Mutating a minibinder against yeast eIF3 subunit B

The binder covered a patch of the target made of exposed strands, the loops beside them and a short stretch of helix, where aromatic side chains lay among polar and basic ones. The target was eukaryotic translation initiation factor 3 subunit B from Saccharomyces cerevisiae.

Target sequence: GPLGSDQYIVVNGAPVIPSAKVPVLKKALTSLFSKAGKVVNMEFPIDEATGKTKGFLFVECGSMNDAKKIIKSFHGKRLDLKHRLFLYTMKDVERYNSDD

Starting binder, 94 residues: EIEKIGKILRKRLDKETLKELRKLLKELAEALEKGDEKRVEEVYDKLMDLREEIFKKFGQKTFQAVHQILEMIRNAKTPEEKKEIAKKAFEELQ

Modelled complex:
């Protein structure tokens, strides 16, 4: 994986939605995260079998500092009563997937 | 669908984590049966926390499996449907 990618974030806890609805959610989350740091891109993995998102997404930030600001502002925060967002750097995700 | 998810979780989770997940799903079903909305919210919140611990220990595929159960429960239209999903998931994790 992208081990030196401190400017990339994984966001867990997003709604599972049809791929057709991704642009609306992407715009909303981009607007939200942009209040804390620069967002360059946002990608939603799609489950081929269902045509729906997987409940997580990737965010490319303008810098490592932007990523840290976004995480600080939004990790553990409620999107609504039933959805809490959990944000991790891609570096942390790579470390979690290792066996050490 | 729940059966497929259950197979993934039984294969990937350790015994202690499976036991905790089953416990919370059972508590959720019981809270839904009683109509205890505050307790439903509390247990659902604990399930989200456990999902994140599962993510950290077992990775994204295992996270996705748990999250799918939670989304099925969230998207169900009635407390009865939510209860039945939680109960089915509990049974599939035995």
């Amino acid at each position: 994986g992208p081990l030196g990618s401190d400017q990339y974030i994984v966001v867990n806890g997003a709604p599972v939605i049809p791929s057709a609805k991704v642009p609306v959610l992407k715009k909303a989350l981009t607007s939200l995260f942009s209040k804390a740091g620069k967002v360059v891109n946002m990608e939603f993995p799609i489950d081929e079998a269902t045509g729906k998102t997987k409940g997580f997404l990737f965010v490319e930030c303008g810098s490592m500092n932007d990523a840290k600001k976004i995480i600080k502002s939004f990790h553990g925060k409620r999107l609504d009563l039933k959805h809490r967002l959990f944000l991790y750097t891609m570096k942390d995700v790579e470390r979690y997937n290792s066996d050490d | 669908e729940i059966e497929k998810i259950g197979k993934i979780l039984r294969k990937r989770l350790d015994k202690e984590t499976l036991k905790e997940l089953r416990k919370l799903l059972k508590e959720l079903a019981e809270a839904l049966e009683k109509g205890d909305e505050k307790r439903v919210e509390e247990v659902y919140d604990k399930l989200m926390d456990l999902r994140e611990e599962i993510f950290k220990k077992f990775g994204q595929k295992t996270f996705q499996a748990v999250h799918q159960i939670l989304e099925m429960i969230r998207n169900a239209k009635t407390p009865e449907e939510k209860k039945e999903i939680a109960k089915k998931a509990f049974e599939e994790l035995q």

Nothing here was measured; every structure was predicted, and every statement about binding was inferred from those predictions. The binder faced the target with its third and fourth helices. Each step mutated the template, meaning the best design so far, and was compared with it. Mutated positions always belong to the binder.

The first step was Q64→M/Q68→M. In helix 4, Q64 hydrogen-bonded to target D47 and lay against K54, while Q68 only grazed D47. The pair ranked worse and was dropped. M64 touched target K54 and F56 but could not make the hydrogen bond, and M68 found no lasting partner. Either mutation could have been responsible.

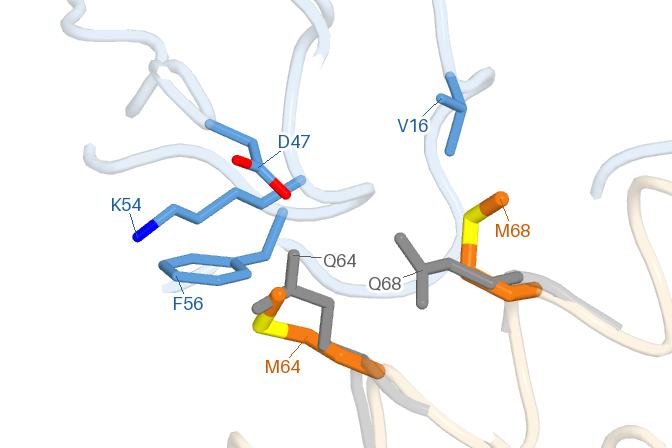
Q64→M/Q68→M near target V16, D47, K54 and F56, with old side chains gray, new ones orange and target residues blue. Only one of the repeated predictions is pictured each time, with dashes for its possible hydrogen bonds; the text counts only contacts that most of the models share.

Next came K56→R/E71→Y. K56, in helix 3, rested on target Y88 and Y96. E71, in helix 4, lay against target P15 and V16 and hydrogen-bonded to H83 and the V16 backbone. Computed binding went far down, and the model could not place the binder reliably. Losing the glutamate's hydrogen bonds was a plausible cause, though the arginine may have contributed.

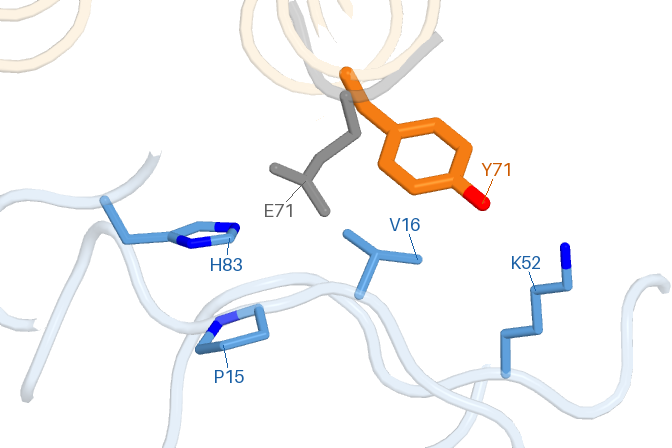
E71→Y beside target P15, V16, K52 and H83.

R51→K altered a helix 3 arginine that just brushed target G13, R84 and F86. It was expected to hurt. The lysine made no stable contact, and although binder M48 reached target K82 and H83, E52 lost target N12 and Q60 lost target F56. The arginine may have helped seat its neighbours.

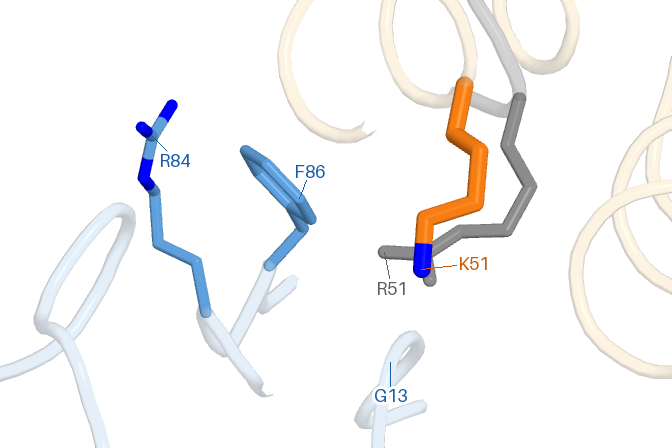
R51→K near target G13, R84 and F86.

D49→K reversed the charge of a helix 3 residue that formed a salt bridge with target R84. It ranked better and became the template. K49 had no consistent partner, and the bridge from binder D45 to target R78 also disappeared, so the contacts did not explain the gain.

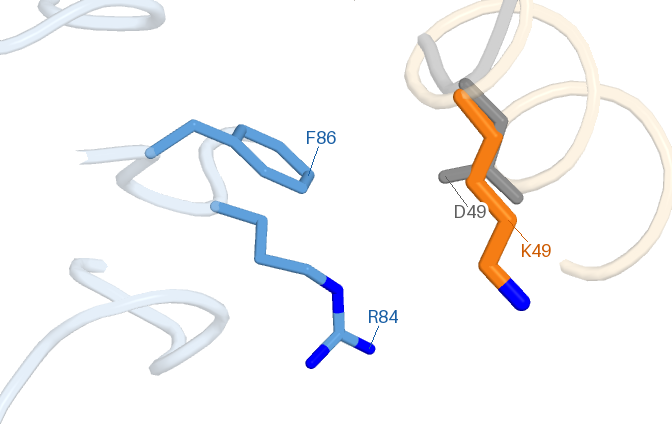
D49→K near target R84 and F86.

E71→W replaced the glutamate that bonded to target H83 and the V16 backbone. The variant was far less likely to bind, by the model. Tryptophan still touched V16, and binder D45 regained target R78, but both hydrogen bonds at position 71 were gone. Bulk apparently could not stand in for a carboxylate that accepts hydrogen bonds.

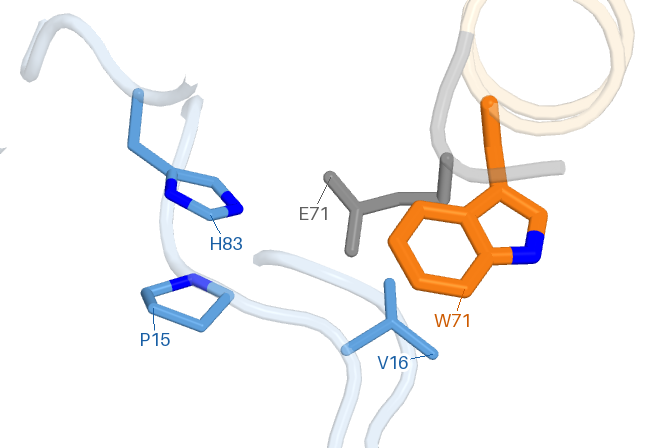
E71→W beside target P15, V16 and H83.

In M48→A/R74→N, the helix 3 methionine had leaned on target R84 and the helix 4 arginine on target K82. The combination was predicted to be damaging. A48 only skimmed target F86, while N74 hydrogen-bonded to the backbone of target K82. Elsewhere the binder gained contacts with target R78, Y88 and N97, but F63 left target G55 and Q64 lost its bond to target D47. No single cause stood out.

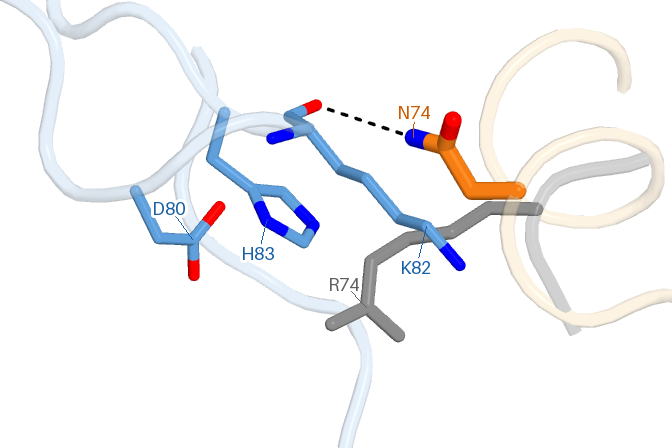
R74→N near target D80, K82 and H83.

E52→Y changed a helix 3 glutamate that hydrogen-bonded to target N12 and Y88 and lay against F86. It ranked far worse, with no dependable binding arrangement. A large ring probably could not reproduce the way the carboxylate linked those polar side chains.

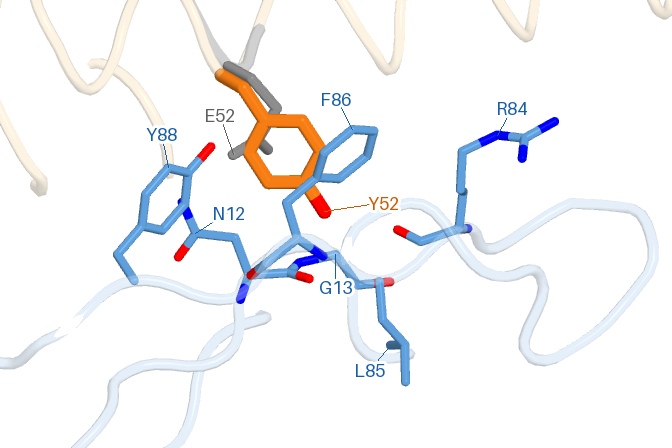
E52→Y laid onto the earlier design's pose, among target N12, G13, R84, F86 and Y88.

Q60→R/E71→R put arginines in helix 4, where Q60 touched target F56 and E71 bonded to target V16 and H83. Computed binding fell sharply, and the binder's position became uncertain. Arginine cannot accept hydrogen bonds as glutamate does, which could account for the result; the effect of R60 remained unknown.

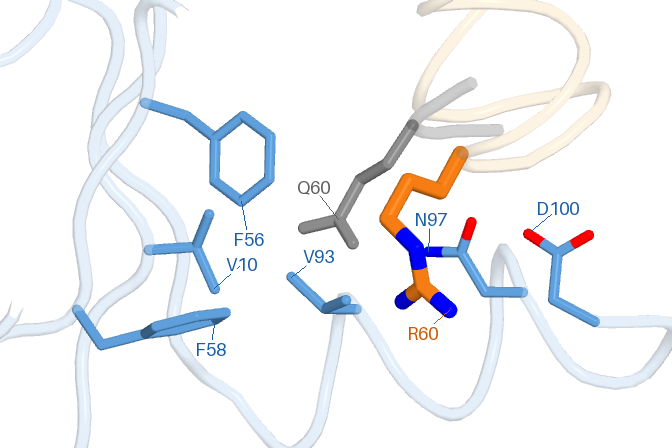
Q60→R near target V10, F56, V93 and N97.

F58→Y/R74→N paired a helix 3 residue that had no regular target contact with the arginine resting on target K82. This was predicted to be advantageous, and both mutations entered the template. Y58 stayed clear of the target, while N74 kept the K82 contact and added a hydrogen bond to its backbone. A neutral amide may suit a lysine's surroundings better than arginine does, but N74 had also appeared in a losing pair and could not be credited alone.

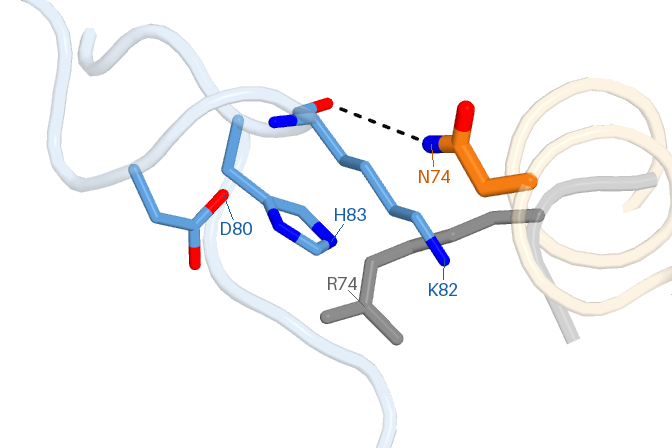
R74→N beside target D80, K82 and H83.

E52→M/F63→L altered the glutamate bonded to target N12 and Y88, along with a helix 4 phenylalanine covering target N12, G55 and F56. The pair ranked far worse and gave no trustworthy complex. Methionine lacked the carboxylate and leucine the broad flat ring, and either loss might have been enough.

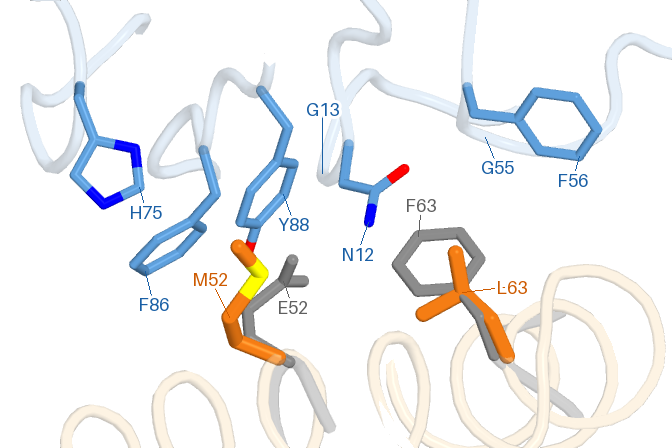
E52→M/F63→L laid onto the earlier design's pose, near target N12, G55, F56, F86 and Y88.

Q64→M then came on its own, in a template where Q64 touched only target K54. It was predicted to be tolerated, but was not kept. Methionine reached target F56 as well as K54, to no evident benefit. This cast some suspicion on Q68→M in the first step, although Q64 had then still had a hydrogen bond to lose.

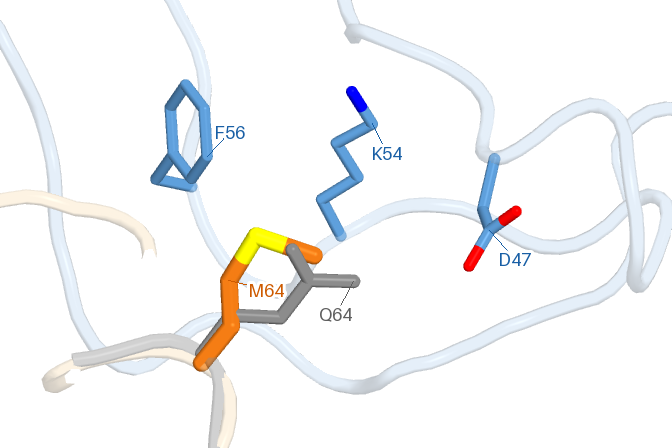
Q64→M near target D47, K54 and F56.

E52→Y/N74→D replaced the partner of target N12 and Y88 and the asparagine bonded to the backbone of target K82. It was expected to hurt badly, and the model settled on no clear placement. Y52 alone had already done as much, so little could be learned about D74.

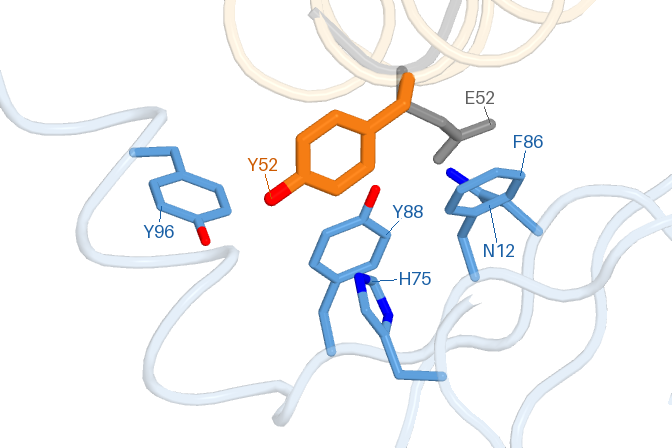
E52→Y laid onto the earlier design's pose, near target N12, H75, F86, Y88 and Y96.

M48→A/Q60→Y changed the residues lying on target R84 and F56, respectively. Computed binding went up, and the pair became the new template. A48 made only a glancing contact with target F86, Y60 sat on target F56, and the binder's K82 came near the target's own K82, a like charge. Ring-against-ring packing was an appealing explanation, but neither mutation was tested alone.

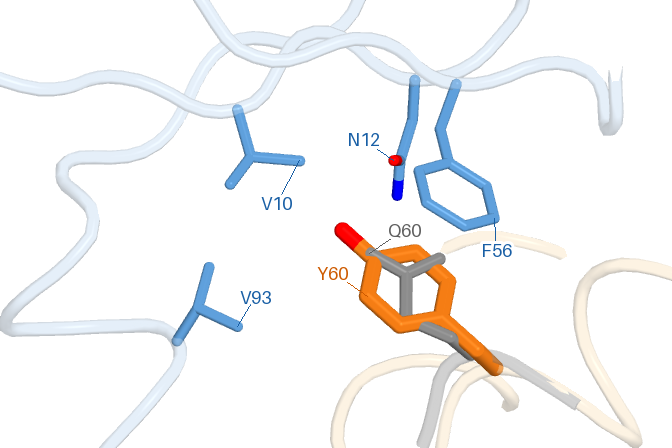
Q60→Y near target V10, N12, F56 and V93.

E71→M was made where the glutamate nestled against target P15, V16 and H83, bonding to the latter two. The result was much less likely to bind, by the model, and had no well-defined pose. Methionine has a similar reach, which suggested that the polar tip was what mattered.

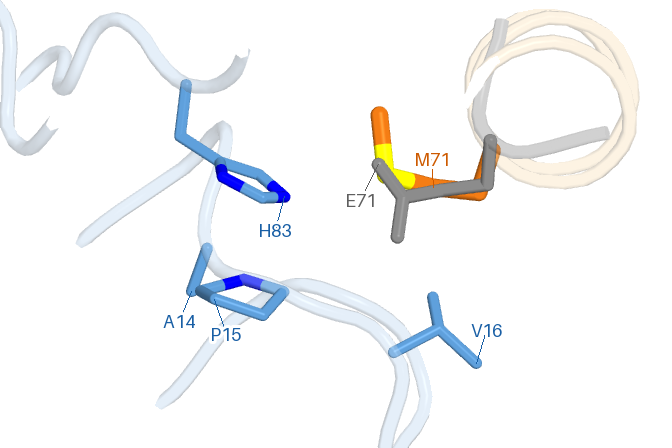
E71→M beside target A14, P15, V16 and H83.

E52→D shortened the side chain that linked target N12 and Y88 by a single carbon. It was predicted to be severely damaging. Aspartate kept the Y88 bond and the F86 contact but lost N12, and a new bond from binder R51 to the target R84 backbone did not compensate. Charge alone seemed insufficient without glutamate's length.

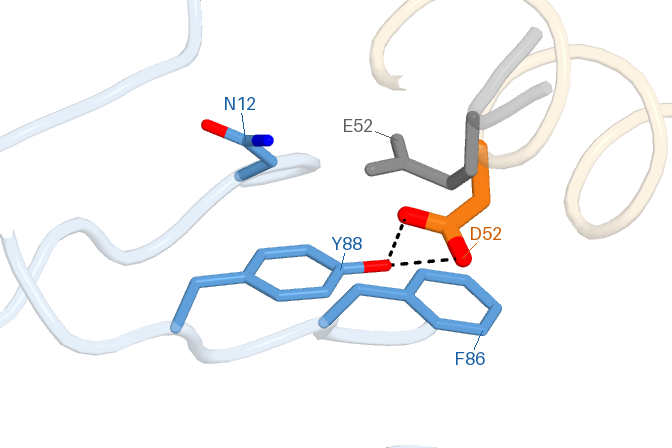
E52→D beside target N12, F86 and Y88.

With E71→V, a small branched residue replaced the glutamate held by target H83 and the V16 backbone. It ranked far worse, and no convincing complex emerged. Like the larger replacements, valine presumably could not supply the carboxylate's hydrogen bonds.

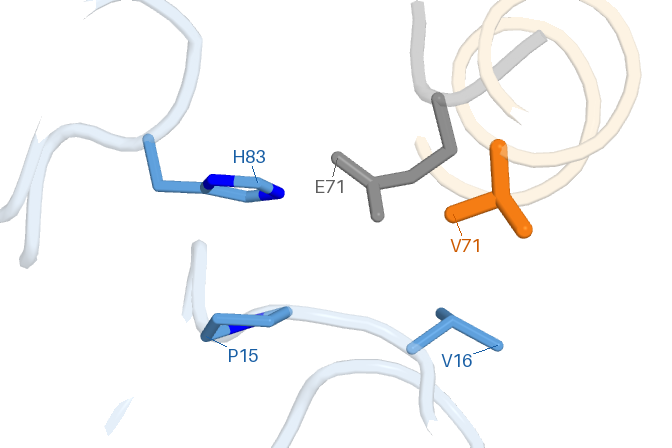
E71→V beside target P15, V16 and H83.

K82→R changed the helix 5 lysine that sat close to target K82. Computed binding was essentially unchanged, so the template stayed. The arginine had no persistent target contact, and binder Y60 gained a hydrogen bond to target N12. The nearness of the lysines had apparently cost little.

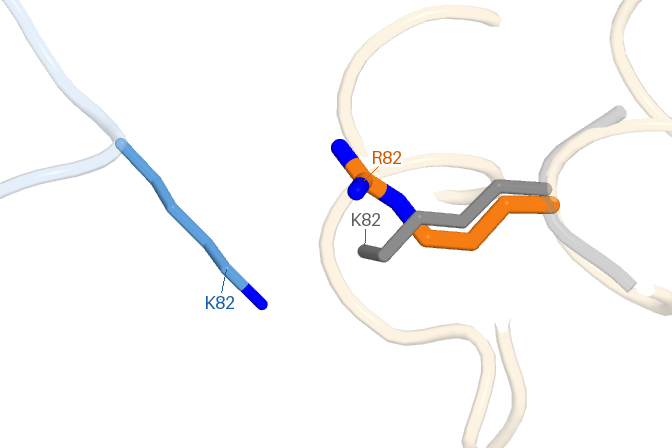
Binder K82→R near target K82.

K49→Y/N74→L replaced a lysine that by now rested on target F86 and the asparagine bonded to the target K82 backbone. The pair ranked about level with the template and was not adopted. Y49 touched target R84 and F86, and L74 touched target K82 and H83 without hydrogen bonding. Binder Y60 gained target V10 and N12, and the two K82 residues parted. The added packing may have offset the lost bonds.

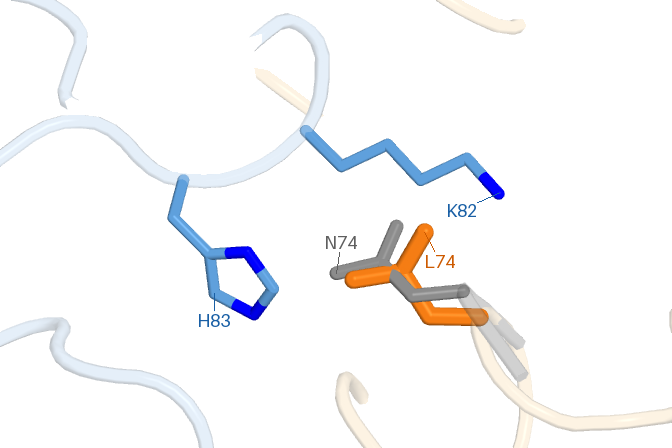
N74→L beside target K82 and H83.

E52→S/Q64→E altered the glutamate spanning target N12 and Y88 and the glutamine against target K54. Computed binding dropped steeply, leaving no credible placement. Serine was probably too short and lacked the carboxylate, though the part played by E64 could not be separated.

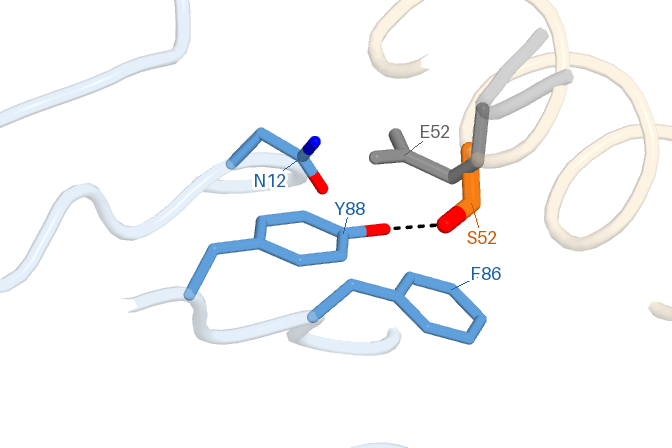
E52→S near target N12, F86 and Y88.

The best design overall carried M48→A/D49→K/F58→Y/Q60→Y/R74→N. It ranked far better than the start, and its interface was predicted with confidence.

Final binder: EIEKIGKILRKRLDKETLKELRKLLKELAEALEKGDEKRVEEVYDKLAKLREEIFKKYGYKTFQAVHQILEMINNAKTPEEKKEIAKKAFEELQ

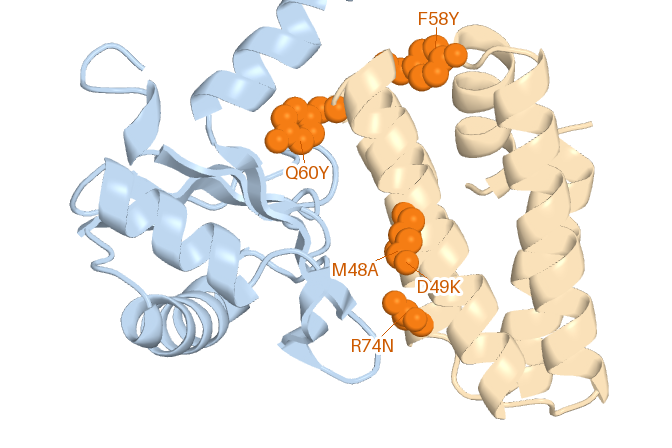
The whole final complex, with the target pale blue, the binder pale orange and side chains that differ from the start as orange spheres.

The predictions favored, above all, two binder glutamates: E52, linking target N12 and Y88 beside F86, and E71, bonding to target H83 and the V16 backbone. Every variant that replaced either ranked far worse, even with aspartate at 52, so aromatic, aliphatic or shorter residues at these sites, and arginine at 71, were the changes to avoid.

Around them, the favored design laid binder F55 and K56 on target Y88 and Y96, F63 on target N12, G55 and F56, and H67 along the target loop at G13 and A14, while binder D45 paired with target R78 and R84. None of these was mutated alone. Binder R51 was preferred to lysine despite its light contact, and lysine to aspartate at 49. Tyrosine at 60 and asparagine at 74 were favored only as parts of pairs. The binder's edges looked more forgiving, with methionine at 64, arginine at 82 and the Y49/L74 pair all predicted to be tolerated.